Student: The target is a plasmid stabilization system protein from Bacteroidota: MKITWTREAQEQYGKILEYLELHWSIKEIESFIFKTESVLQAIQNNPYLYVKSTKQKNICKALITKHNSMFYLVNLKEKEIILLSFWDNRQDPEKCPY

The starting nanobody is: QVQLVESGGGLVQPGRSLRLSCAASGYTFDPYLMAWYRQAPGKQRELVASISLGGHTAYADSVKGRFTISRDNGKNTVYLQMNSLKPEDTAVYYCNVLPGDYWGQGTQVTVSS

Structure prediction before any mutation:
């Protein structure tokens, strides 16, 4: 299945990388990139590998790191996975849009 | 179609400099992160330097102070200025852009007496 990035997901991914650049080392940046790419490969092979969101059908939540999750939509008709957002798990769950 | 083309590799003596370039084309959006990786024979590929769209940079400890990454957002081109080259810098250097999983073919850098 193909991976499609929404503008929101691109911006949130970029903000995580900027945070890591400012406060951590290149090793943390590399680890985050690697973990993200590993999750993307896994969901391309098994789109429903991760748990579904409690708020919306066809939206799944993948754990990237202890602190960061990624929400994605499975579109079986178009054979497409749409990346919706990255979420910091330390935030108020009531504010999670998914 | 997304294409990445690296250039600037070669054989140089220790202490000399090289400048690598990578042009990205076919993107429908600006690459948020542009990066240089390297892979020496028998070793895992490692991230050497990265630069964000906003100009923030990060470097591997082994190259900090010697290598400088820069980008020209108007040309979607990333550069790696490599000064004070050491034999340990010998590797194939790959350009990578994010988001997406796009890689160049690599350019060989050899530092030898």
């Amino acid at each position: 299945m193909k991976i499609t990035w929404t503008r929101e997901a691109q911006e949130q991914y970029g903000k995580i990388l900027e945070y890591l650049e400012l406060h951590w080392s290149i090793k943390e940046i590399e680890s985050f990139i690697f973990k993200t790419e590993s999750v993307l490969q896994a969901i391309q092979n098994n789109p429903y590998l991760y748990v579904k969101s409690t708020k919306q059908k066809n939206i799944c939540k993948a754990l990237i790191t202890k602190h960061n999750s990624m929400f994605y939509l499975v579109n079986l008709k178009e054979k497409e996975i749409i990346l919706l957002s990255f979420w910091d798990n330390r935030q108020d769950p009531e504010k999670c849009p998914y | 179609q997304v294409q990445l083309v690296e250039s600037g590799g070669g054989l140089v003596q220790p202490g000399r400099s090289l400048r690598l370039s990578c042009a990205a084309s076919g993107y429908t959006f600006d690459p948020y992160l542009m990066a240089w990786y390297r892979q020496a024979p028998g070793k895992q590929r490692e991230l050497v330097a990265s630069i964000s769209l906003g100009g923030h940079t990060a470097y591997a400890d082994s190259v900090k102070g010697r290598f400088t990454i820069s980008r020209d957002n108007g040309k979607n081109t990333v550069y790696l200025q490599m000064n004070s080259l050491k034999p340990e810098d010998t590797a194939v250097y790959y350009c990578n852009v994010l988001p997406g999983d796009y890689w160049g073919q690599g350019t060989q850098v050899t530092v030898s007496s």

All structures and binding effects here are predicted, not measured.

Numbering sequentially along each chain, what does the binder edit Ser50→Lys in CDR2 do?

Tutor: Ser50 has no assignable partners, because the starting design cannot be placed reliably on the target. The mutant is a poorer predicted binder. Its placement is also uncertain, so contacts cannot explain the drop. The starting design remains our baseline, the best so far.

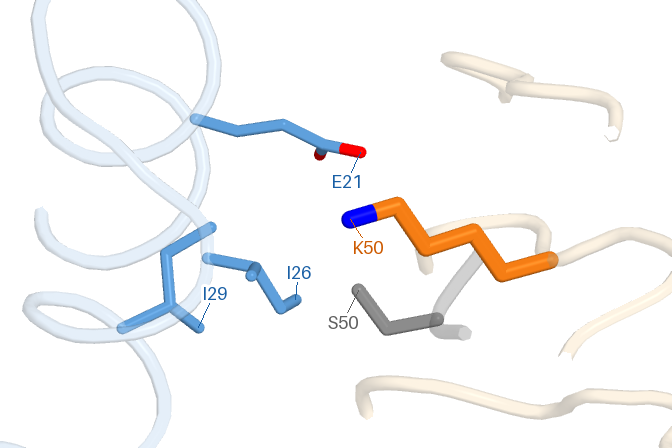
Ser50→Lys, with the old side chain in gray, the new one in orange, and target Glu21, Ile26 and Ile29 in blue. Here and below, any dashes link polar atoms that lie close in one sampled model; the text counts only contacts that most of the models share.

Student: What about Thr57→Val in CDR2 with Pro99→Glu in CDR3?

Tutor: Neither original residue has dependable contacts. This mutant scores below the baseline and is set aside. It removes a hydroxyl and trades a rigid ring for a negative charge, but without a settled pose the cause stays open.

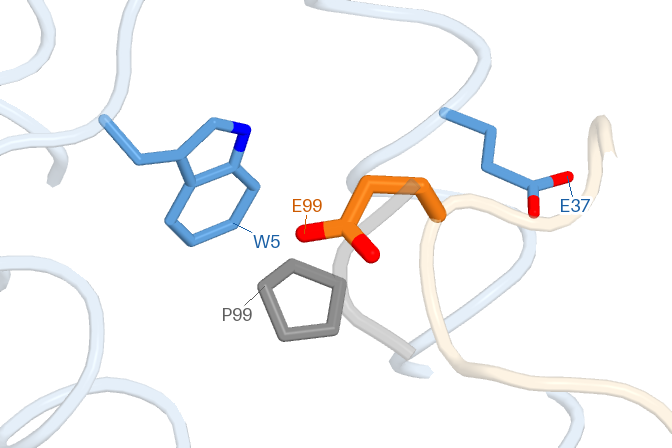
Pro99→Glu with target Trp5 and Glu37, the old binder laid onto the new pose.

Student: And Tyr59→Trp in CDR2?

Tutor: Tyr59's partners are likewise unknown. The mutant comes out behind in the prediction. The larger ring brings no trustworthy pose to interpret, and tyrosine stays.

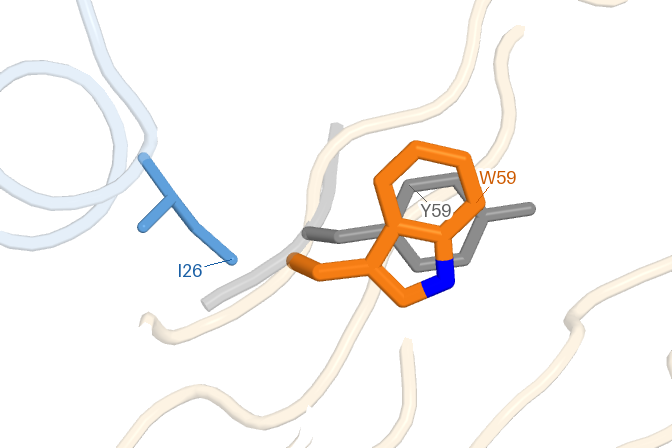
Tyr59→Trp with target Ile26.

Student: How does Leu98→Val in CDR3 fare?

Tutor: Leu98 has no defined contacts in the baseline. The mutant is a better predicted binder and becomes the new baseline. A credible pose appears, with Val98 against Tyr13 and Leu17 on a target helix. The shorter hydrophobic side chain may settle there more easily in this particular design, though there is no reliable earlier pose for comparison.

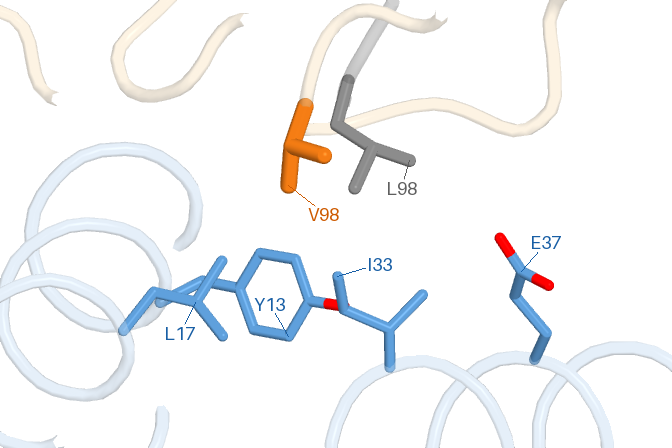
Leu98→Val with target Tyr13, Leu17, Ile33 and Glu37.

Student: What happens with Pro31→Phe and Leu33→Phe together in CDR1?

Tutor: Pro31 has no lasting contact, while Leu33 rests on target Leu17. The mutant scores above the baseline, and both edits are carried forward. Binder Phe33 reaches target Glu21 and Ile29 as well as Leu17, whereas Phe31 finds no steady partner. Elsewhere, binder Asp30 gains a salt bridge to target Arg7, and binder Pro99 leaves target Tyr13. The broad ring at 33 plausibly covers the helical surface better, but the pairing prevents crediting either edit alone.

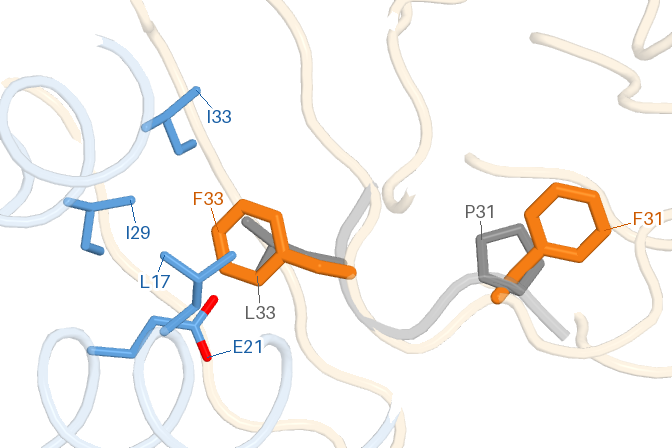
Leu33→Phe and Pro31→Phe with target Leu17, Glu21, Ile29 and Ile33.

Student: Suppose that ring gains a hydroxyl, through Phe33→Tyr?

Tutor: Phe33 lies against target Leu17, Glu21 and Ile29. The mutant is expected to be a much weaker binder, so phenylalanine stays. The pose becomes unreliable. The hydroxyl probably crowds this largely nonpolar patch, or is buried without a hydrogen bond to repay the loss of water.

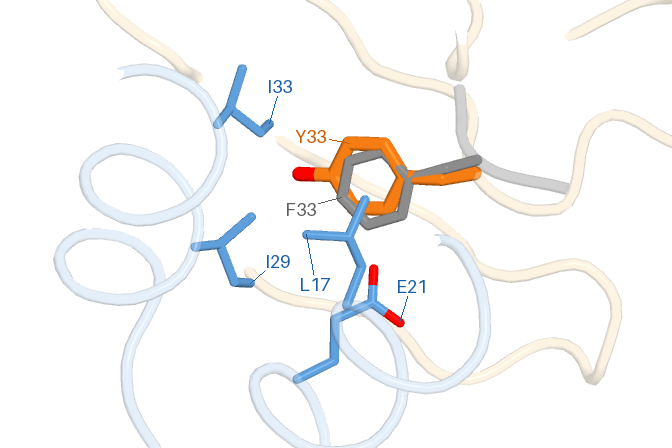
Phe33→Tyr with target Leu17, Glu21, Ile29 and Ile33.

Student: What about Ala58→Arg and Tyr59→Ile in CDR2?

Tutor: Ala58 nestles against target Glu21 and Ile26, and Tyr59 only grazes that isoleucine. The mutant comes out far behind in the prediction and is dropped. It no longer has a dependable position on the target. Arginine may be too bulky for alanine's space despite the nearby acid, although losing the ring at 59 could also matter.

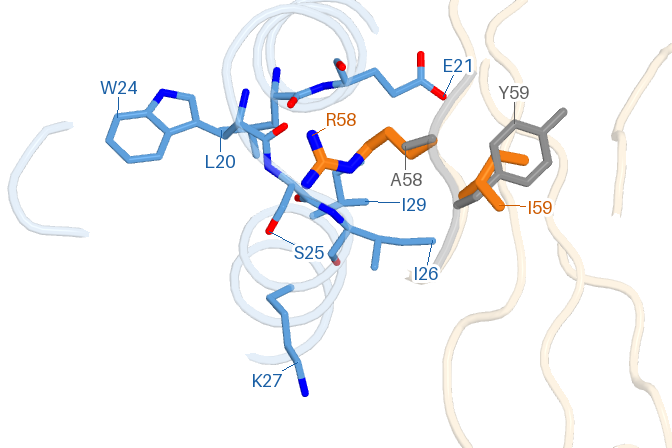
Ala58→Arg and Tyr59→Ile laid onto the earlier design's pose, with target residues including Glu21, Trp24, Ile26 and Ile29.

Student: And Ser50→Gly with Gly54→Asp, in the same loop?

Tutor: Ser50 hydrogen-bonds to target Glu21, and Gly54 brushes target Glu18. This is a much poorer predicted binder, so neither edit is kept. Gly50 cannot make the serine's bond, and Asp54 presses a negative charge against Glu18. Binder Ser52 and Phe33 also lose contacts with Glu21, and framework Leu47 leaves target Ile29. New hydrogen bonds form from binder His56 to Glu18 and from the backbone at 57 and 58 to Glu21, but repulsion and the lost contacts likely outweigh them.

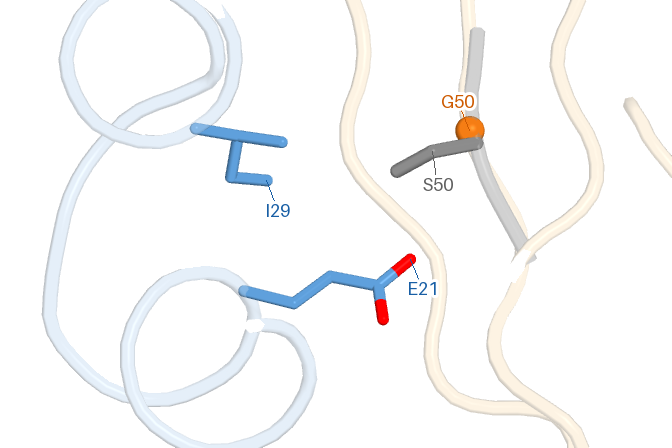
Ser50→Gly with target Glu21 and Ile29.

Student: What do Ile51→Tyr and Ser52→His do in CDR2?

Tutor: Both original residues make backbone hydrogen bonds to target Glu21. Ser52 also sits against target Glu18 and bonds to both glutamates through its hydroxyl. The mutant scores far below the baseline, which stands. Its pose is uncertain, but the larger rings plausibly keep the loop from approaching closely enough for those bonds.

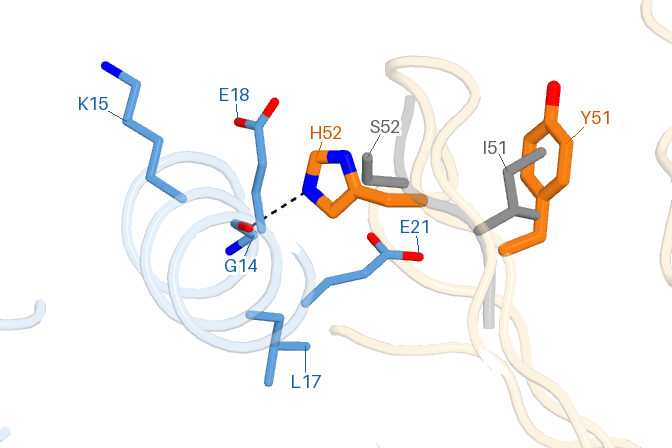
Ser52→His and Ile51→Tyr with target residues including Leu17, Glu18 and Glu21.

Student: How about Ser52→Ala with Ala58→Ser?

Tutor: Ser52 has those bonds to target Glu18 and Glu21, while Ala58 touches target Glu21 and Ile26. The mutant is predicted to destabilize the complex and is not kept. Ala52 still touches Glu18 but makes no hydrogen bonds. Binder Ile51 loses its backbone bond to Glu21, and binder His56 its packing against Glu18. Ser58 keeps Ile26 and adds a backbone bond to Glu21, and binder Phe33 reaches target Ile33, apparently too little to repay the disrupted polar network.

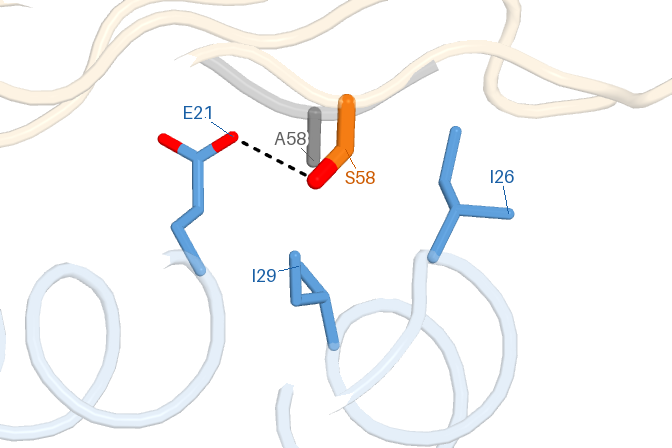
Ala58→Ser with target Glu21, Ile26 and Ile29.

Student: What does Thr57→His do on its own?

Tutor: Thr57, in CDR2, only skims target Glu21. The mutant scores about level with the baseline, which is unchanged. Histidine makes the same glancing contact, suggesting that neither side chain contributes much to the interface.

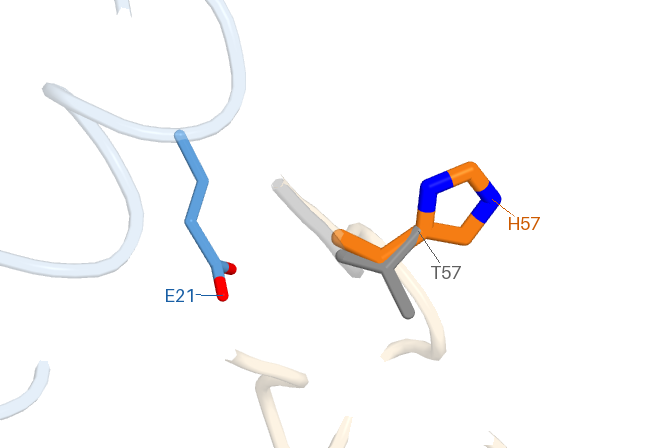
Thr57→His with target Glu21.

Student: And Gly54→Arg, nearby?

Tutor: Gly54 is just within reach of target Glu18. Predicted binding is essentially unchanged, so glycine stays. Arg54 leans on Glu18 without forming a salt bridge. Binder Pro99 regains target Tyr13, while binder Ser52 loses its side-chain bond to target Glu21. These shifts may cancel, and placing opposite charges close together does not guarantee a gain.

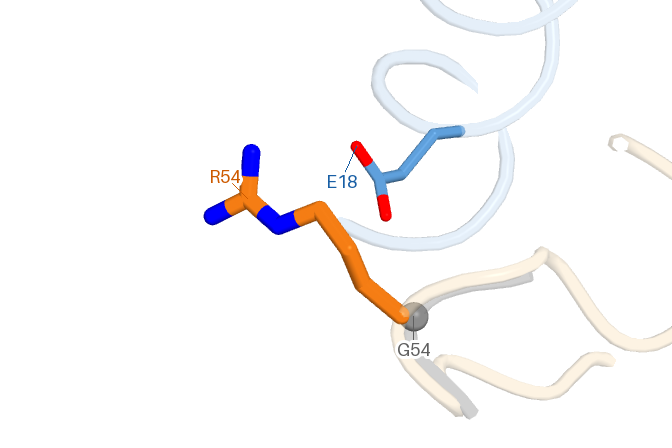
Gly54→Arg with target Glu18.

Student: What about Gly55→Arg in CDR2 with Asp101→Asn in CDR3?

Tutor: Gly55 has no regular partner, and Asp101 sits near target Glu37, another negative charge. The mutant is expected to be a much stronger binder, and both edits enter the baseline. Asn101 packs against Glu37, and binder Phe31 now meets target Arg7, Gln10 and Glu11. Replacing an acid with a similarly sized neutral amide likely relieves repulsion. Arg55 makes no steady contact, but its charge could suit this acidic surface from a distance, so the edits' shares cannot be separated.

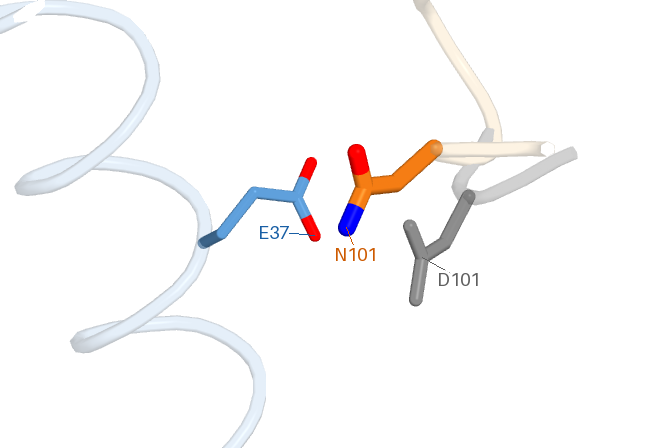
Asp101→Asn with target Glu37.

Student: How do Phe33→Leu in CDR1 and His56→Arg in CDR2 fare?

Tutor: Phe33 now covers target Leu17, Glu21, Ile29 and Ile33. His56 lies against target Glu18, Glu21 and Leu22, hydrogen-bonding to Glu18. The mutant is predicted to destabilize the complex greatly, and the baseline holds. Leu33 retains only Leu17, and Arg56 loses Glu18. Binder Asp30 and Phe31 also stop packing against target Arg7, and Asp30 loses its backbone bond to target Gln10. Reduced hydrophobic coverage and the missing histidine bond could both contribute.

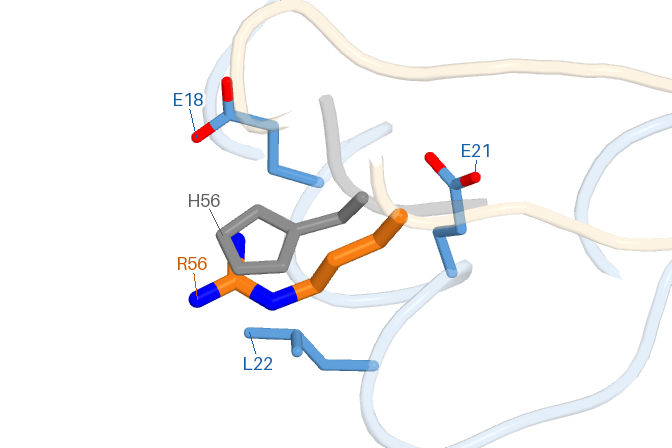
His56→Arg with target Glu18, Glu21 and Leu22.

Student: And Phe29→Ser in CDR1 with Val98→Met in CDR3?

Tutor: Phe29 rests on target Trp5 and Gln10, and Val98 on target Tyr13 and Ile33. The mutant comes out far behind in the prediction and is discarded. Met98 keeps valine's partners, but Ser29 has no lasting contact. Binder Asp30 loses its packing and salt bridge with target Arg7 and its backbone bond to Gln10, which binder Tyr32 now touches. Removing the ring at 29 probably loosens CDR1, though a cost from methionine cannot be excluded.

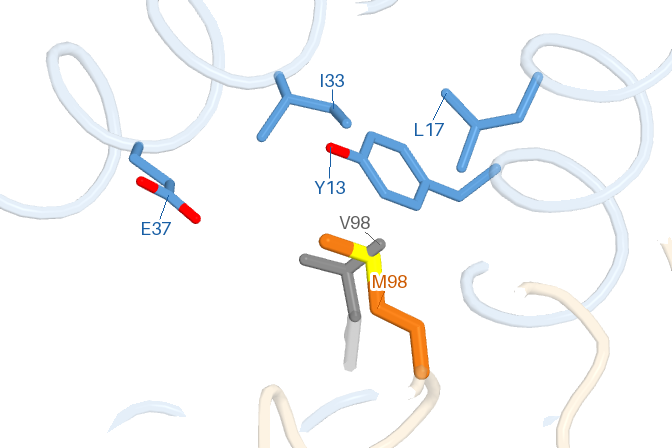
Val98→Met with target Tyr13, Leu17, Ile33 and Glu37.

Student: What comes of Ser50→Tyr with Tyr59→Ile in CDR2?

Tutor: Ser50 hydrogen-bonds to target Glu21, and Tyr59 makes only light contact with target Ile26. The mutant is a far poorer predicted binder, and neither edit is kept. No reliable pose remains. Tyrosine is probably too large to take serine's place beside Glu21, but the edit at 59 may contribute too.

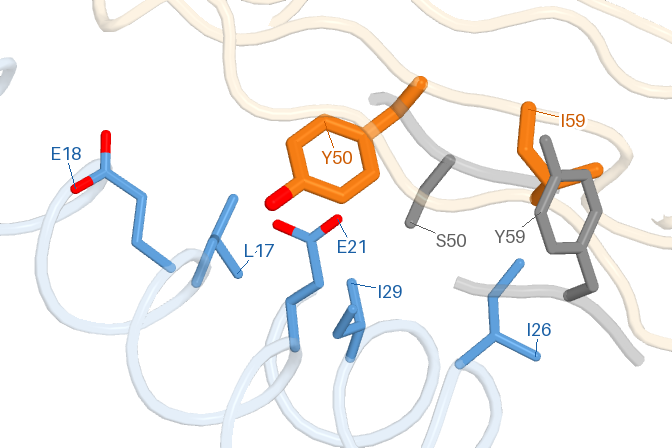
Ser50→Tyr and Tyr59→Ile with target Leu17, Glu18, Glu21, Ile26 and Ile29.

Student: What if Phe31→Pro and Val98→Leu restore the starting residues there?

Tutor: Phe31 touches target Arg7, Gln10 and Glu11, and Val98 touches target Tyr13 and Ile33. The mutant comes out about even in the prediction, so the baseline stays. Pro31 has no steady partner, but binder Tyr32 picks up Gln10 and Glu11, and Leu98 adds target Leu17 to valine's contacts. Binder Phe29 leaves target Trp5, and binder Asp30 loses its packing and salt bridge with Arg7. The gains may offset the losses, and valine's earlier advantage may depend on the surrounding sequence.

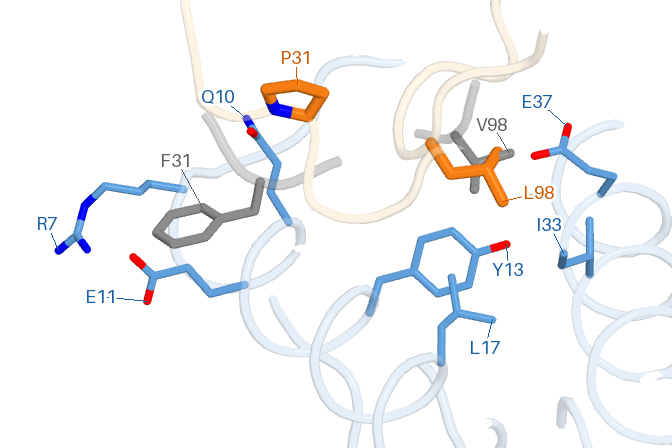
Val98→Leu and Phe31→Pro with target residues including Arg7, Gln10, Glu11, Tyr13, Leu17 and Ile33.

Student: Which design is best overall?

Tutor: The one carrying Pro31→Phe, Leu33→Phe, Gly55→Arg, Leu98→Val and Asp101→Asn. It is a far better predicted binder than the start, with a confidently modelled interface. Its sequence is: QVQLVESGGGLVQPGRSLRLSCAASGYTFDFYFMAWYRQAPGKQRELVASISLGRHTAYADSVKGRFTISRDNGKNTVYLQMNSLKPEDTAVYYCNVVPGNYWGQGTQVTVSS

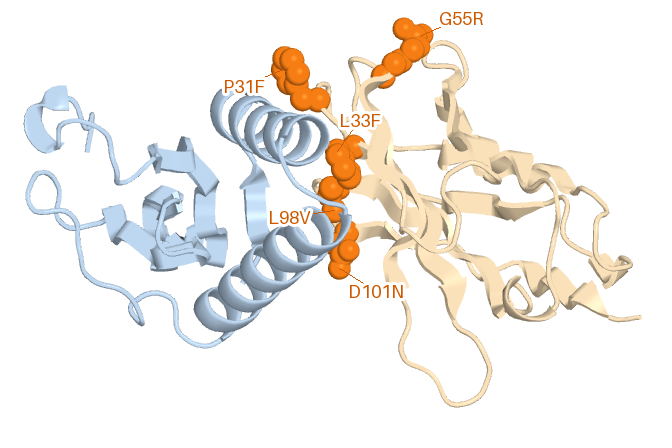
The final complex, with the target in pale blue, the binder in pale orange and the side chains that differ from the start as orange spheres.

Student: So what does this target want from a binder?

Tutor: The predictions favor nonpolar cover for its helices: binder Phe33 over target Leu17, Ile29 and Ile33, valine or perhaps leucine at binder position 98 against target Tyr13, and framework Leu47 beside target Ile26 and Ile29. Around target Glu18 and Glu21, they favor hydrogen bonds from binder Ser50, Ser52 and His56, with a small residue at 58. Toward the target's N terminus, binder Phe29 rests on Trp5 and Asp30 pairs with Arg7, though those contacts appear replaceable. Neutral Asn101 beside target Glu37 is favored together with binder Arg55.

They argue against tyrosine at binder position 33 and, less certainly because those edits come in pairs, against bulk at 50, 52 or 58, losing the rings at 29 or 33, and acids facing the target's glutamates.